Client: A tyrosine in a target loop, touched by both antibody chains, marks this site on tyrosine phosphatase-like protein N2 from Microplitis demolitor bracovirus.

The target is: MQGPMKNTVADFWKVVWQQHSHVIVMLTKIKEGGNEKCHQYWCPYEDNLLVTEEYTIKTLRVTVRPNYIRTFLEITDKTTQRSRKITHFQCLHWPEHSMPSDLAWFIDFIKMTNRVRKAVHEDILGRFQRVF

The starting antibody Fv is: VH: QITLKESGPTLVKPTQTLTLTCTFSGFSLEEFGVSVSWIRQPPGKALEWLALIYIADVKANNPSLKSRLTVTKDTSKNQVVLTMTNMDPVDTATYYCARDKFLRGMDYWGQGTLVTVSS VL: DIQMTQSPSSLSTSVGDRVTITCRASQGIYYFLAWYQQKPGKAPKLLIYEASKLQSGVASRFSGSGSGTDFTFTISSLQPEDVATYFCQQNIHLPFTFGQGTKLEIK

Modelled complex:
């Protein structure tokens, strides 16, 4: 998958808004250099924001864990000033070597993201952002 | 091959504004998790991170210098520009730009440029 | 801000010796710590990332360990070309912060 260019970052957030998404799950190949070309579509640091033409995406809280980062985001429609909370999960380790501990961790991670998705009543968008 | 190079004045007077340009090649800010950071090092002292910028205008500044720093980019020229206002002799340092990979560190650095601030 | 405290501040030892440098963070940073080597008049060079992972092209005598707040950098057998100042850096919380450095010399 090609990552978003400048305009596709704005389109990404428009889709998230229009689909009433509340959870984003991003899988990355953190262990490898040379990532696919795509734009950073959120600010990874607390109290900073990304602005697109139609939306402001504020990073509220970042929780760092050994194998993933959970980020609470707030997307605001600039015209209406309506806001929504989004939970973003960035997977830091992809289980590439089939070690039992890596697989067990990954399954627990998927279960966790599913519990969060159910808690916001199925208004959830799961996203995969990695091309292997 | 990946390279970065700082350019700009090497001598500024107190209160003047410093503008430094980082010109890079061999990589793109379009790569996910890739940013350019500015770092300075006063003579004989520790490194101090100043600011970073990503392709989608995601940027952050060191809070201790926040009101003095502006970072911008020109992707058509593979350049990142640091502007620092109200220079003071304590700002005398070697200024570096570096490729900064999210959580992976700064894996390629420019050679640095010494900026001296004196009256 | 997260303070990064290195020990020792300087160190003089012999070729072939094992060198150990420690770095302590003022709060937990998990494994998001990098080690850099800086020779006089040169830019820093990344040696270790994520506390223990060797950067491409870096000699295997360099290693790192630790997590949380306490980290260790080791040169298994000191070589003449390893004379430099070594810095740790945390890179998970803004502002990114560096240790004050450890100057390594050969007797």
């Amino acid at each position: 998958m090609q990552g978003p260019m400048k305009n596709t970052v704005a389109d990404f957030w428009k889709v998230v808004w229009q689909q009433h998404s509340h959870v984003i799950v991003m899988l990355t190949k953190i262990k490898e250099g040379g990532n696919e070309k795509c734009h950073q579509y959120w600010c990874p640091y607390e109290d900073n924001l990304l602005v697109t033409e139609e939306y402001t995406i504020k990073t509220l809280r970042v929780t760092v864990r050994p194998n993933y980062i959970r980020t609470f985001l707030e997307i605001t429609d600039k015209t209406t000033q309506r806001s929504r909370k989004i939970t973003h999960f960035q997977c830091l380790h992809w289980p590439e070597h089939s070690m039992p501990s890596d697989l067990a961790w990954f399954i627990d991670f998927i279960k966790m993201t599913n519990r969060v998705r159910k808690a916001v009543h199925e208004d959830i968008l799961g996203r995969f952002q990695r091309v292997f | 091959q990946i390279t970065l190079k700082e350019s700009g004045p090497t001598l500024v007077k107190p209160t003047q504004t410093l503008t430094l340009t980082c010109t890079f090649s061999g990589f793109s800010l379009e790569e996910f998790g890739v940013s350019v950071s500015w770092i300075r090092q006063p003579p004989g002292k520790a490194l101090e991170w100043l600011a970073l910028i990503y392709i989608a205008d995601v940027k952050a500044n060191n809070p201790s210098l926040k009101s003095r720093l502006t970072v911008t980019k020109d992707t058509s020229k593979n350049q990142v520009v640091l502007t620092m206002t109200n220079m003071d002799p304590v700002d005398t340092a070697t200024y570096y730009c570096a490729r900064d990979k999210f959580l992976r560190g700064m894996d390629y650095w420019g050679q640095g440029t010494l900026v001296t601030v004196s009256s | 801000d997260i303070q990064m405290t290195q020990s020792p501040s300087s160190l003089s030892t012999s070729v072939g010796d094992r060198v150990t440098i420690t770095c302590r963070a003022s709060q937990g940073i998990y494994y998001f710590l990098a080690w850099y080597q800086q020779k006089p008049g040169k830019a820093p060079k990344l040696l270790i990332y994520e506390a223990s992972k060797l950067q491409s092209g870096v000699a295997s005598r360099f290693s790192g360990s630790g997590s949380g707040t306490d980290f260790t950098f080791t040169i298994s057998s000191l070589q003449p070309e390893d004379v430099a100042t070594y810095f740790c850096q945390q890179n998970i919380h803004l502002p990114f912060t560096f240790g004050q450095g450890t100057k390594l010399e050969i007797k």

Consultant: That tyrosine is target Y45. Binder residues carry HC or LC for heavy or light chain, numbered sequentially along each. Nothing is measured in a lab: structures and outcomes alike are computed.

Client: What is the verdict on LC K53W?

Consultant: Strongly detrimental, by prediction. LC K53, in CDR-L2, has no stable contact with the target, yet with a bulky tryptophan replacing its charge, the complex cannot be modelled reliably. The contacts do not explain why.

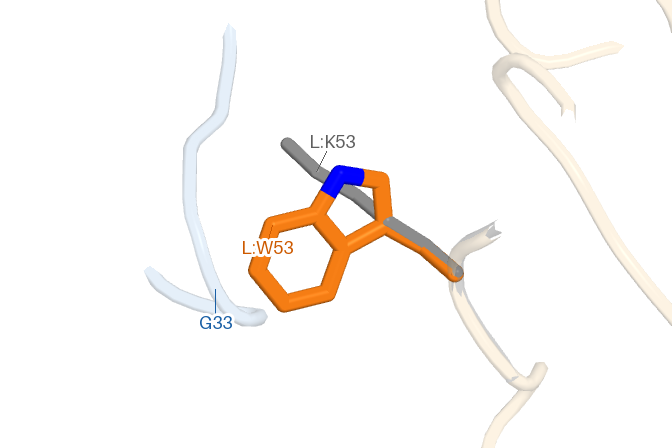
LC K53W near target G33, with the old binder laid onto the new pose, the old side chain gray, the new one orange and the target blue. Dashes in these pictures mark polar contacts in a single prediction; the text goes by what most predictions agree on, which may be fewer bonds.

Client: In what direction, if any, would HC E30K with LC F96W move binding?

Consultant: Sharply downward, the prediction says. HC E30 in CDR-H1 rests against target H39, and LC F96 in CDR-L3 against target Y45. This candidate has no dependable pose, so the charge reversal, the larger ring or both could be responsible.

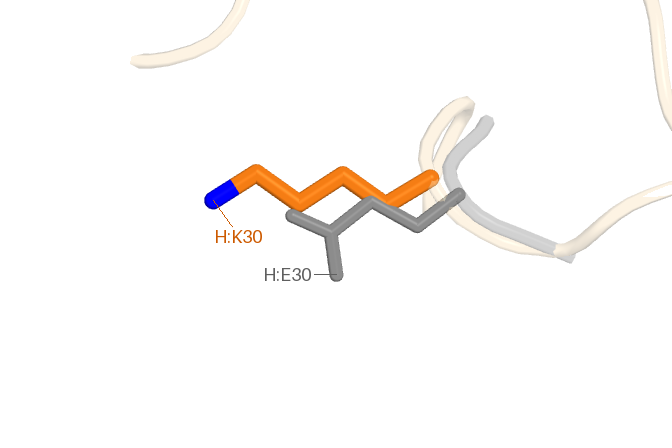
HC E30K, with the old binder laid onto the new pose and no target residue close enough to draw.

Client: What happens to binding if we go with HC F32H?

Consultant: It is predicted to weaken. HC F32 in CDR-H1 nestles among target M26, C38, Q40 and W42, and its backbone hydrogen-bonds to that of C38. With histidine, the placement becomes uncertain. This partly greasy pocket probably suits phenylalanine better than a smaller, polar ring.

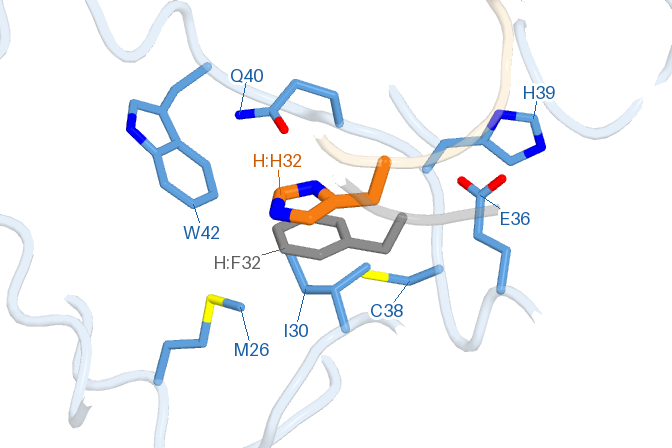
HC F32H among target M26, C38, Q40 and W42.

Client: Is complex formation favoured or disfavoured by HC V58L with HC R104K?

Consultant: Neither; it is predicted to be about the same. In CDR-H2, leucine covers target C43 and L50 as valine does. In CDR-H3, lysine forms a salt bridge to target E32 where arginine has no settled partner. Elsewhere, HC D57 pairs with target K6 while HC E30 leaves target H39, so gains and losses may cancel.

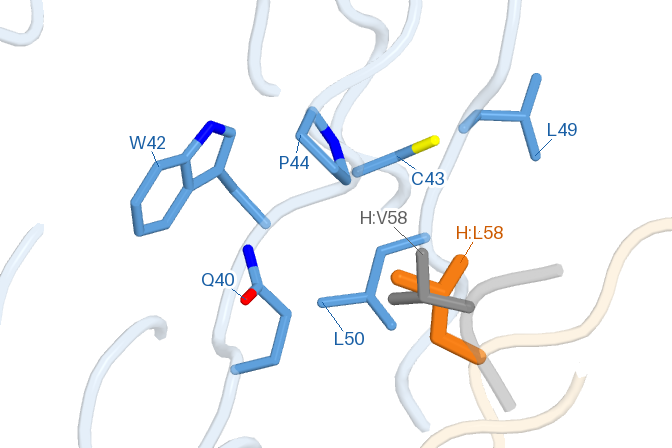
HC V58L beside target C43 and L50.

Client: How would HC E30Y with HC R104N change engagement with the target?

Consultant: It weakens the modelled engagement. The glutamate beside target H39 becomes a large ring, the arginine gives way to a neutral amide, and no trustworthy pose emerges. Neither mutation can be blamed alone.

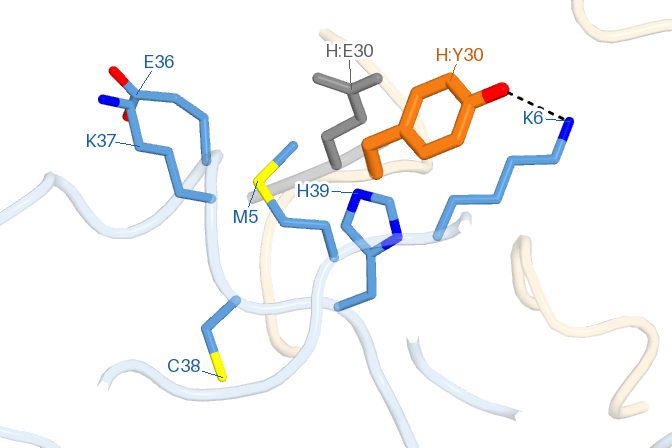
HC E30Y near target M5, K6 and H39.

Client: Is HC I55F with LC L94Q an improvement or a regression over the running best?

Consultant: Neither; predicted binding is on par. HC 55 in CDR-H2 still touches target H39, and LC 94 in CDR-L3 still touches target Y45. The pose shifts, bringing HC Y54 onto that tyrosine and taking HC F102 off it. The starting design remains the running best.

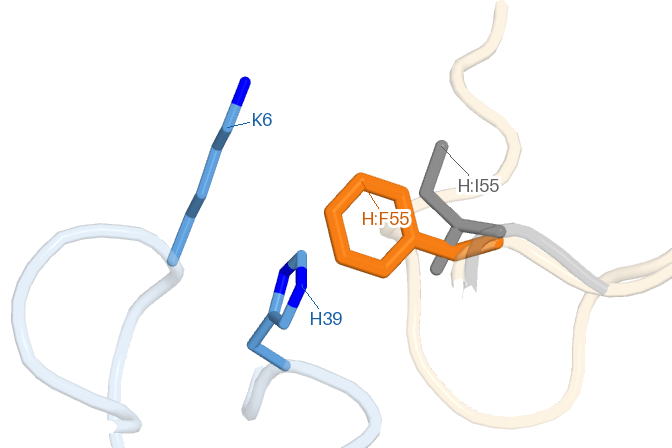
HC I55F near target K6 and H39, with the old binder laid onto the new pose.

Client: And the verdict on HC E30D with HC I55A?

Consultant: Beneficial, as computed, and both mutations carry forward. Both original side chains lean on target H39. The shorter aspartate keeps that contact and the negative charge, while alanine withdraws, perhaps easing crowding around the histidine. LC Y31 also trades a hydrogen bond to the backbone of target P66 for contact with target V64.

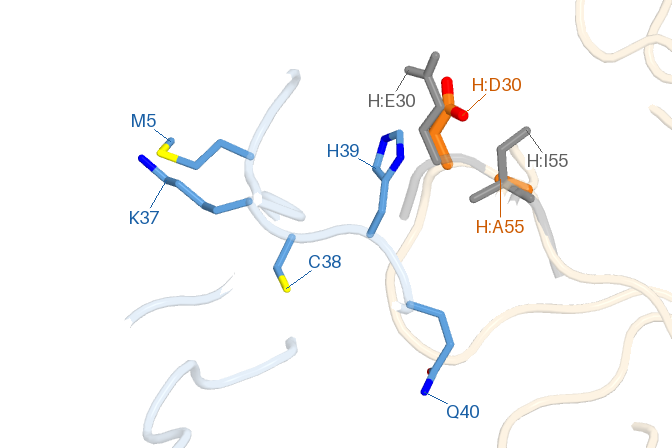
HC E30D and HC I55A around target C38, H39 and Q40.

Client: Which way, if any, would HC V58S with LC L94I move binding?

Consultant: Downward, in the prediction. Serine keeps valine's contact with target C43 but loses target L50, while isoleucine stays on target Y45. LC Y31 slips off target V64. The lost nonpolar contact may outweigh gains that include a salt bridge between HC D30 and target K6.

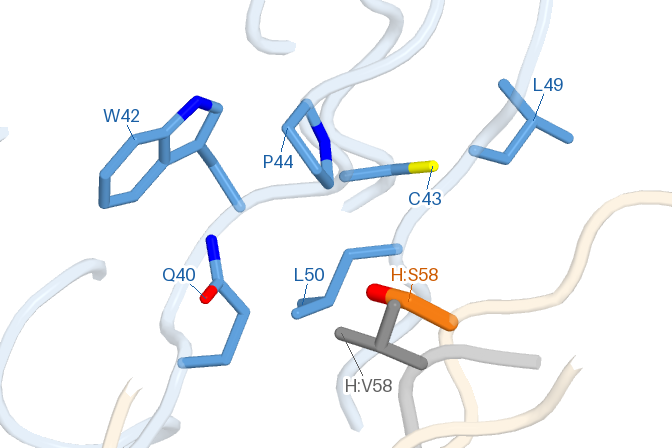
HC V58S near target C43, L49 and L50.

Client: What happens if we pair HC V58S with LC F32V?

Consultant: Predicted binding improves greatly, making this the running best. Here serine gives up valine's contacts with target C43 and L50 and hydrogen-bonds to the backbone of target L49. In CDR-L1, valine touches target V64 as phenylalanine does, with less bulk. HC D30 again pairs with target K6, and HC Y54 reaches target Y45 as HC L52 leaves it.

Since the previous candidate also has serine, that residue is not sufficient in itself. The smaller LC side chain may let the interface settle, but neither mutation is tested alone.

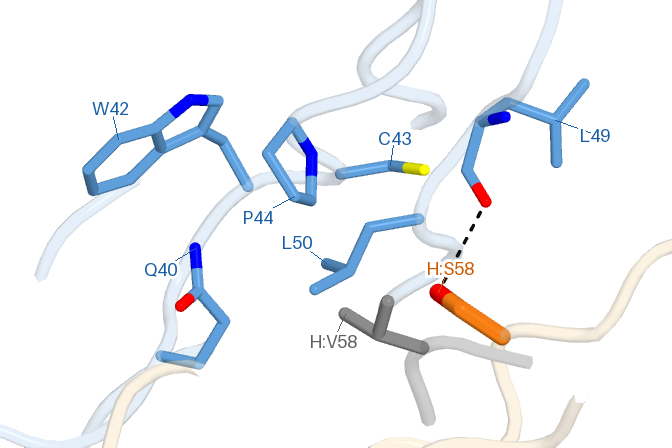
HC V58S near target C43, L49 and L50.

Client: Do HC Y54W and LC H93Y favour or disfavour the complex?

Consultant: Neither; computed binding hardly changes. In CDR-H2, tryptophan keeps target P44 and Y45 and exchanges target Q40 for C43. In CDR-L3, tyrosine lies against target E46, which histidine only grazes. The larger rings bring no evident benefit and are not kept.

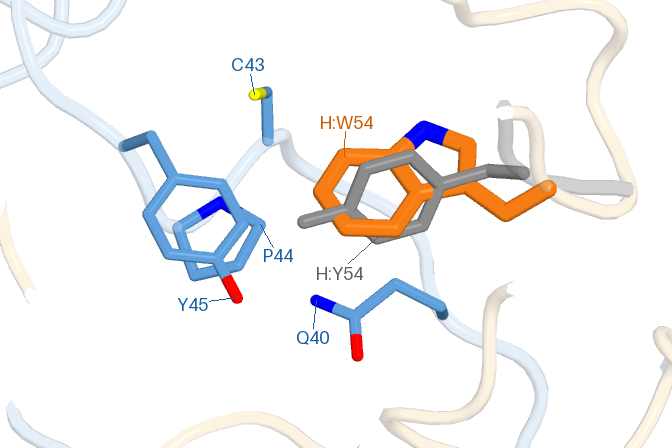
HC Y54W beside target Q40, C43, P44 and Y45.

Client: How would HC Y54M alone change engagement?

Consultant: It slightly strengthens predicted engagement and joins the running best. Methionine drops target Q40 but holds target P44 and Y45, and HC L52 returns to Y45. A ring seems unnecessary here, and a flexible nonpolar chain may leave its neighbour more room.

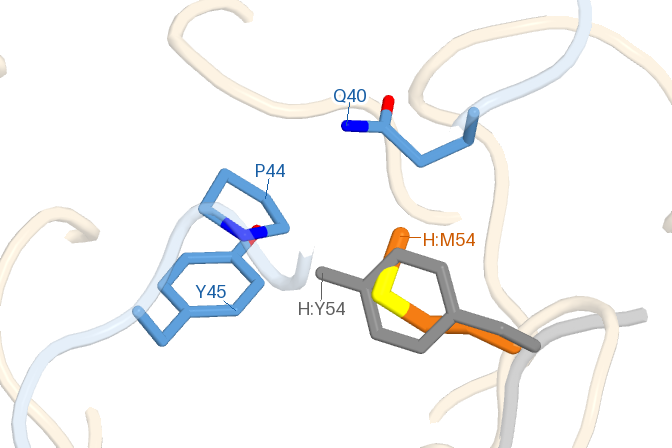
HC Y54M beside target Q40, P44 and Y45.

Client: Is HC S58A with LC I92V an improvement or a regression?

Consultant: Neither; it is modelled on par, so the running best stands. Alanine loses the hydrogen bond to target L49, and valine in CDR-L3 only brushes target V64, where isoleucine sits more closely. New contacts, such as HC F32 with target Q90, may compensate. The serine's hydrogen bond therefore looks dispensable.

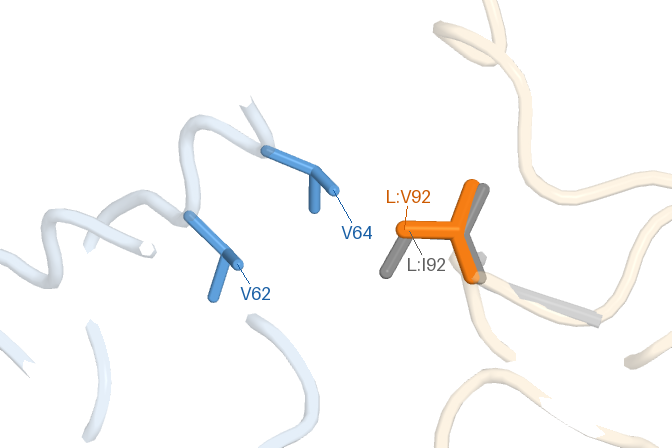
LC I92V near target V62 and V64.

Client: Your verdict on HC F102W with LC F96L?

Consultant: Slightly detrimental, by prediction. In CDR-H3, tryptophan keeps target P44, Y45 and I69 and adds W42. But leucine scarcely reaches target Y45, which LC F96 rests on, and HC M54 loses it too. Thinner cover of that tyrosine is a plausible cause, though either mutation could contribute.

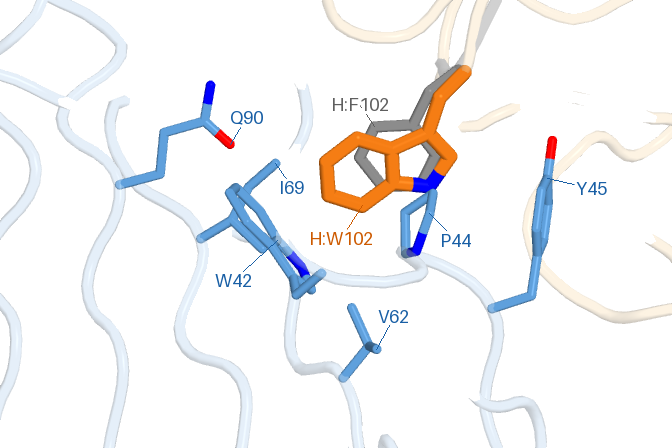
HC F102W among target W42, P44, Y45 and I69.

Client: In what direction, if any, would HC L52V with HC K101N move binding?

Consultant: Slightly downward, as modelled. The shorter valine in CDR-H2 falls away from target Y45, and neutral asparagine in CDR-H3 loses lysine's salt bridge to target E32. HC R104, which also pairs with E32 in the running best, lets go as well. Lost packing or lost charge could each account for it.

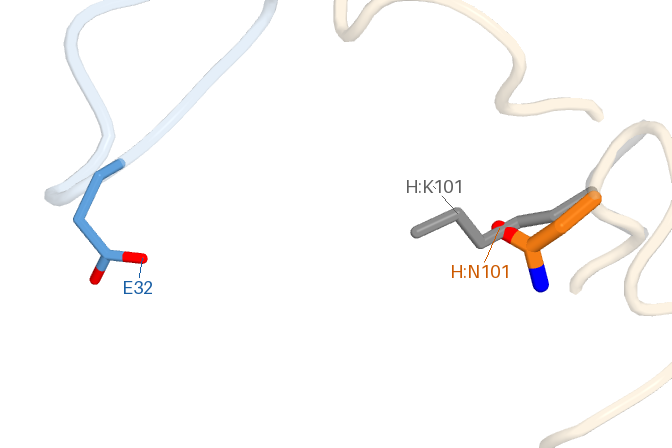
HC K101N near target E32.

Client: What happens to binding with HC D30Y and HC E31T?

Consultant: It is expected to weaken. Tyrosine touches target M5 and H39 but forfeits aspartate's salt bridge to target K6 and the backbone hydrogen bond to H39. Threonine meets target E36 more fully than glutamate does, while HC K101 parts from target E32. Losing those charge pairs probably matters, although the mutations are not separated.

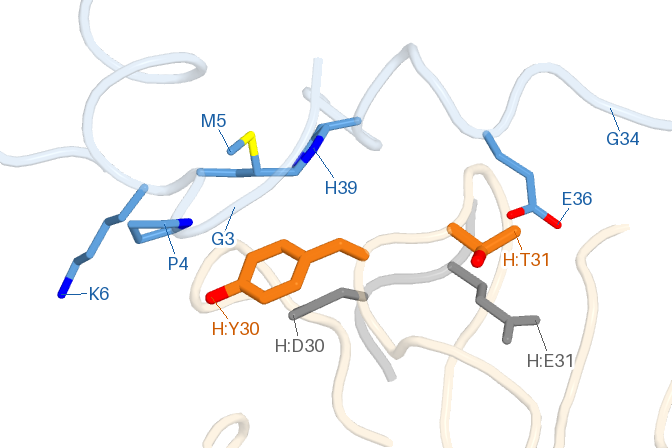
HC D30Y and HC E31T near target M5, K6, E36 and H39.

Client: Which design comes out best overall?

Consultant: The one with HC E30D, Y54M, I55A and V58S plus LC F32V. Its predicted binding is far better than the start's, and its interface is modelled with confidence.

Its sequence is: VH: QITLKESGPTLVKPTQTLTLTCTFSGFSLDEFGVSVSWIRQPPGKALEWLALIMAADSKANNPSLKSRLTVTKDTSKNQVVLTMTNMDPVDTATYYCARDKFLRGMDYWGQGTLVTVSS VL: DIQMTQSPSSLSTSVGDRVTITCRASQGIYYVLAWYQQKPGKAPKLLIYEASKLQSGVASRFSGSGSGTDFTFTISSLQPEDVATYFCQQNIHLPFTFGQGTKLEIK

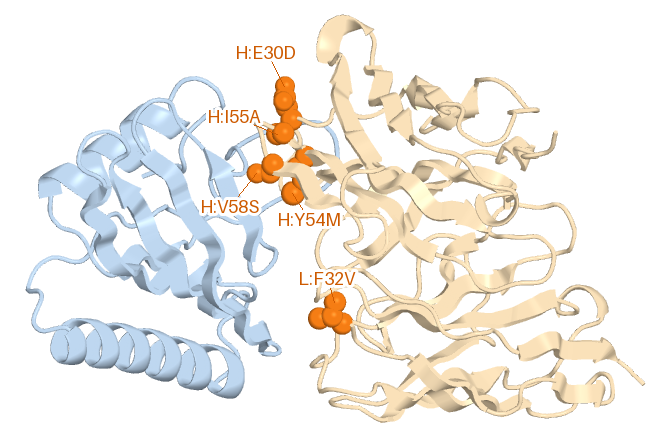
The whole final complex, with the target pale blue, the binder pale orange and side chains that differ from the start as orange spheres.

Client: So what does this target want from a binder?

Consultant: The predictions favour nonpolar cover around target Y45, supplied by HC L52, M54 and F102 and LC L94 and F96. They favour phenylalanine at HC 32, against target M26 and W42. Target V64 takes a further hydrophobic cluster of LC Y30, Y31, V32 and I92 with HC L103.

Around these patches, they favour complementary charge: a short acid at HC 30 for target K6, and basic HC R99, K101 and R104 for target E32. Small side chains at HC 55, HC 58 and LC 32 do well, though that evidence comes from paired mutations.

They argue against histidine at HC 32 and tryptophan at LC 53, each tested alone. Every candidate lacking the acid at HC 30 also fares worse, always alongside another mutation. No candidate with a new or larger aromatic ring comes out ahead, so the predictions favour close fit and matched charges over added bulk.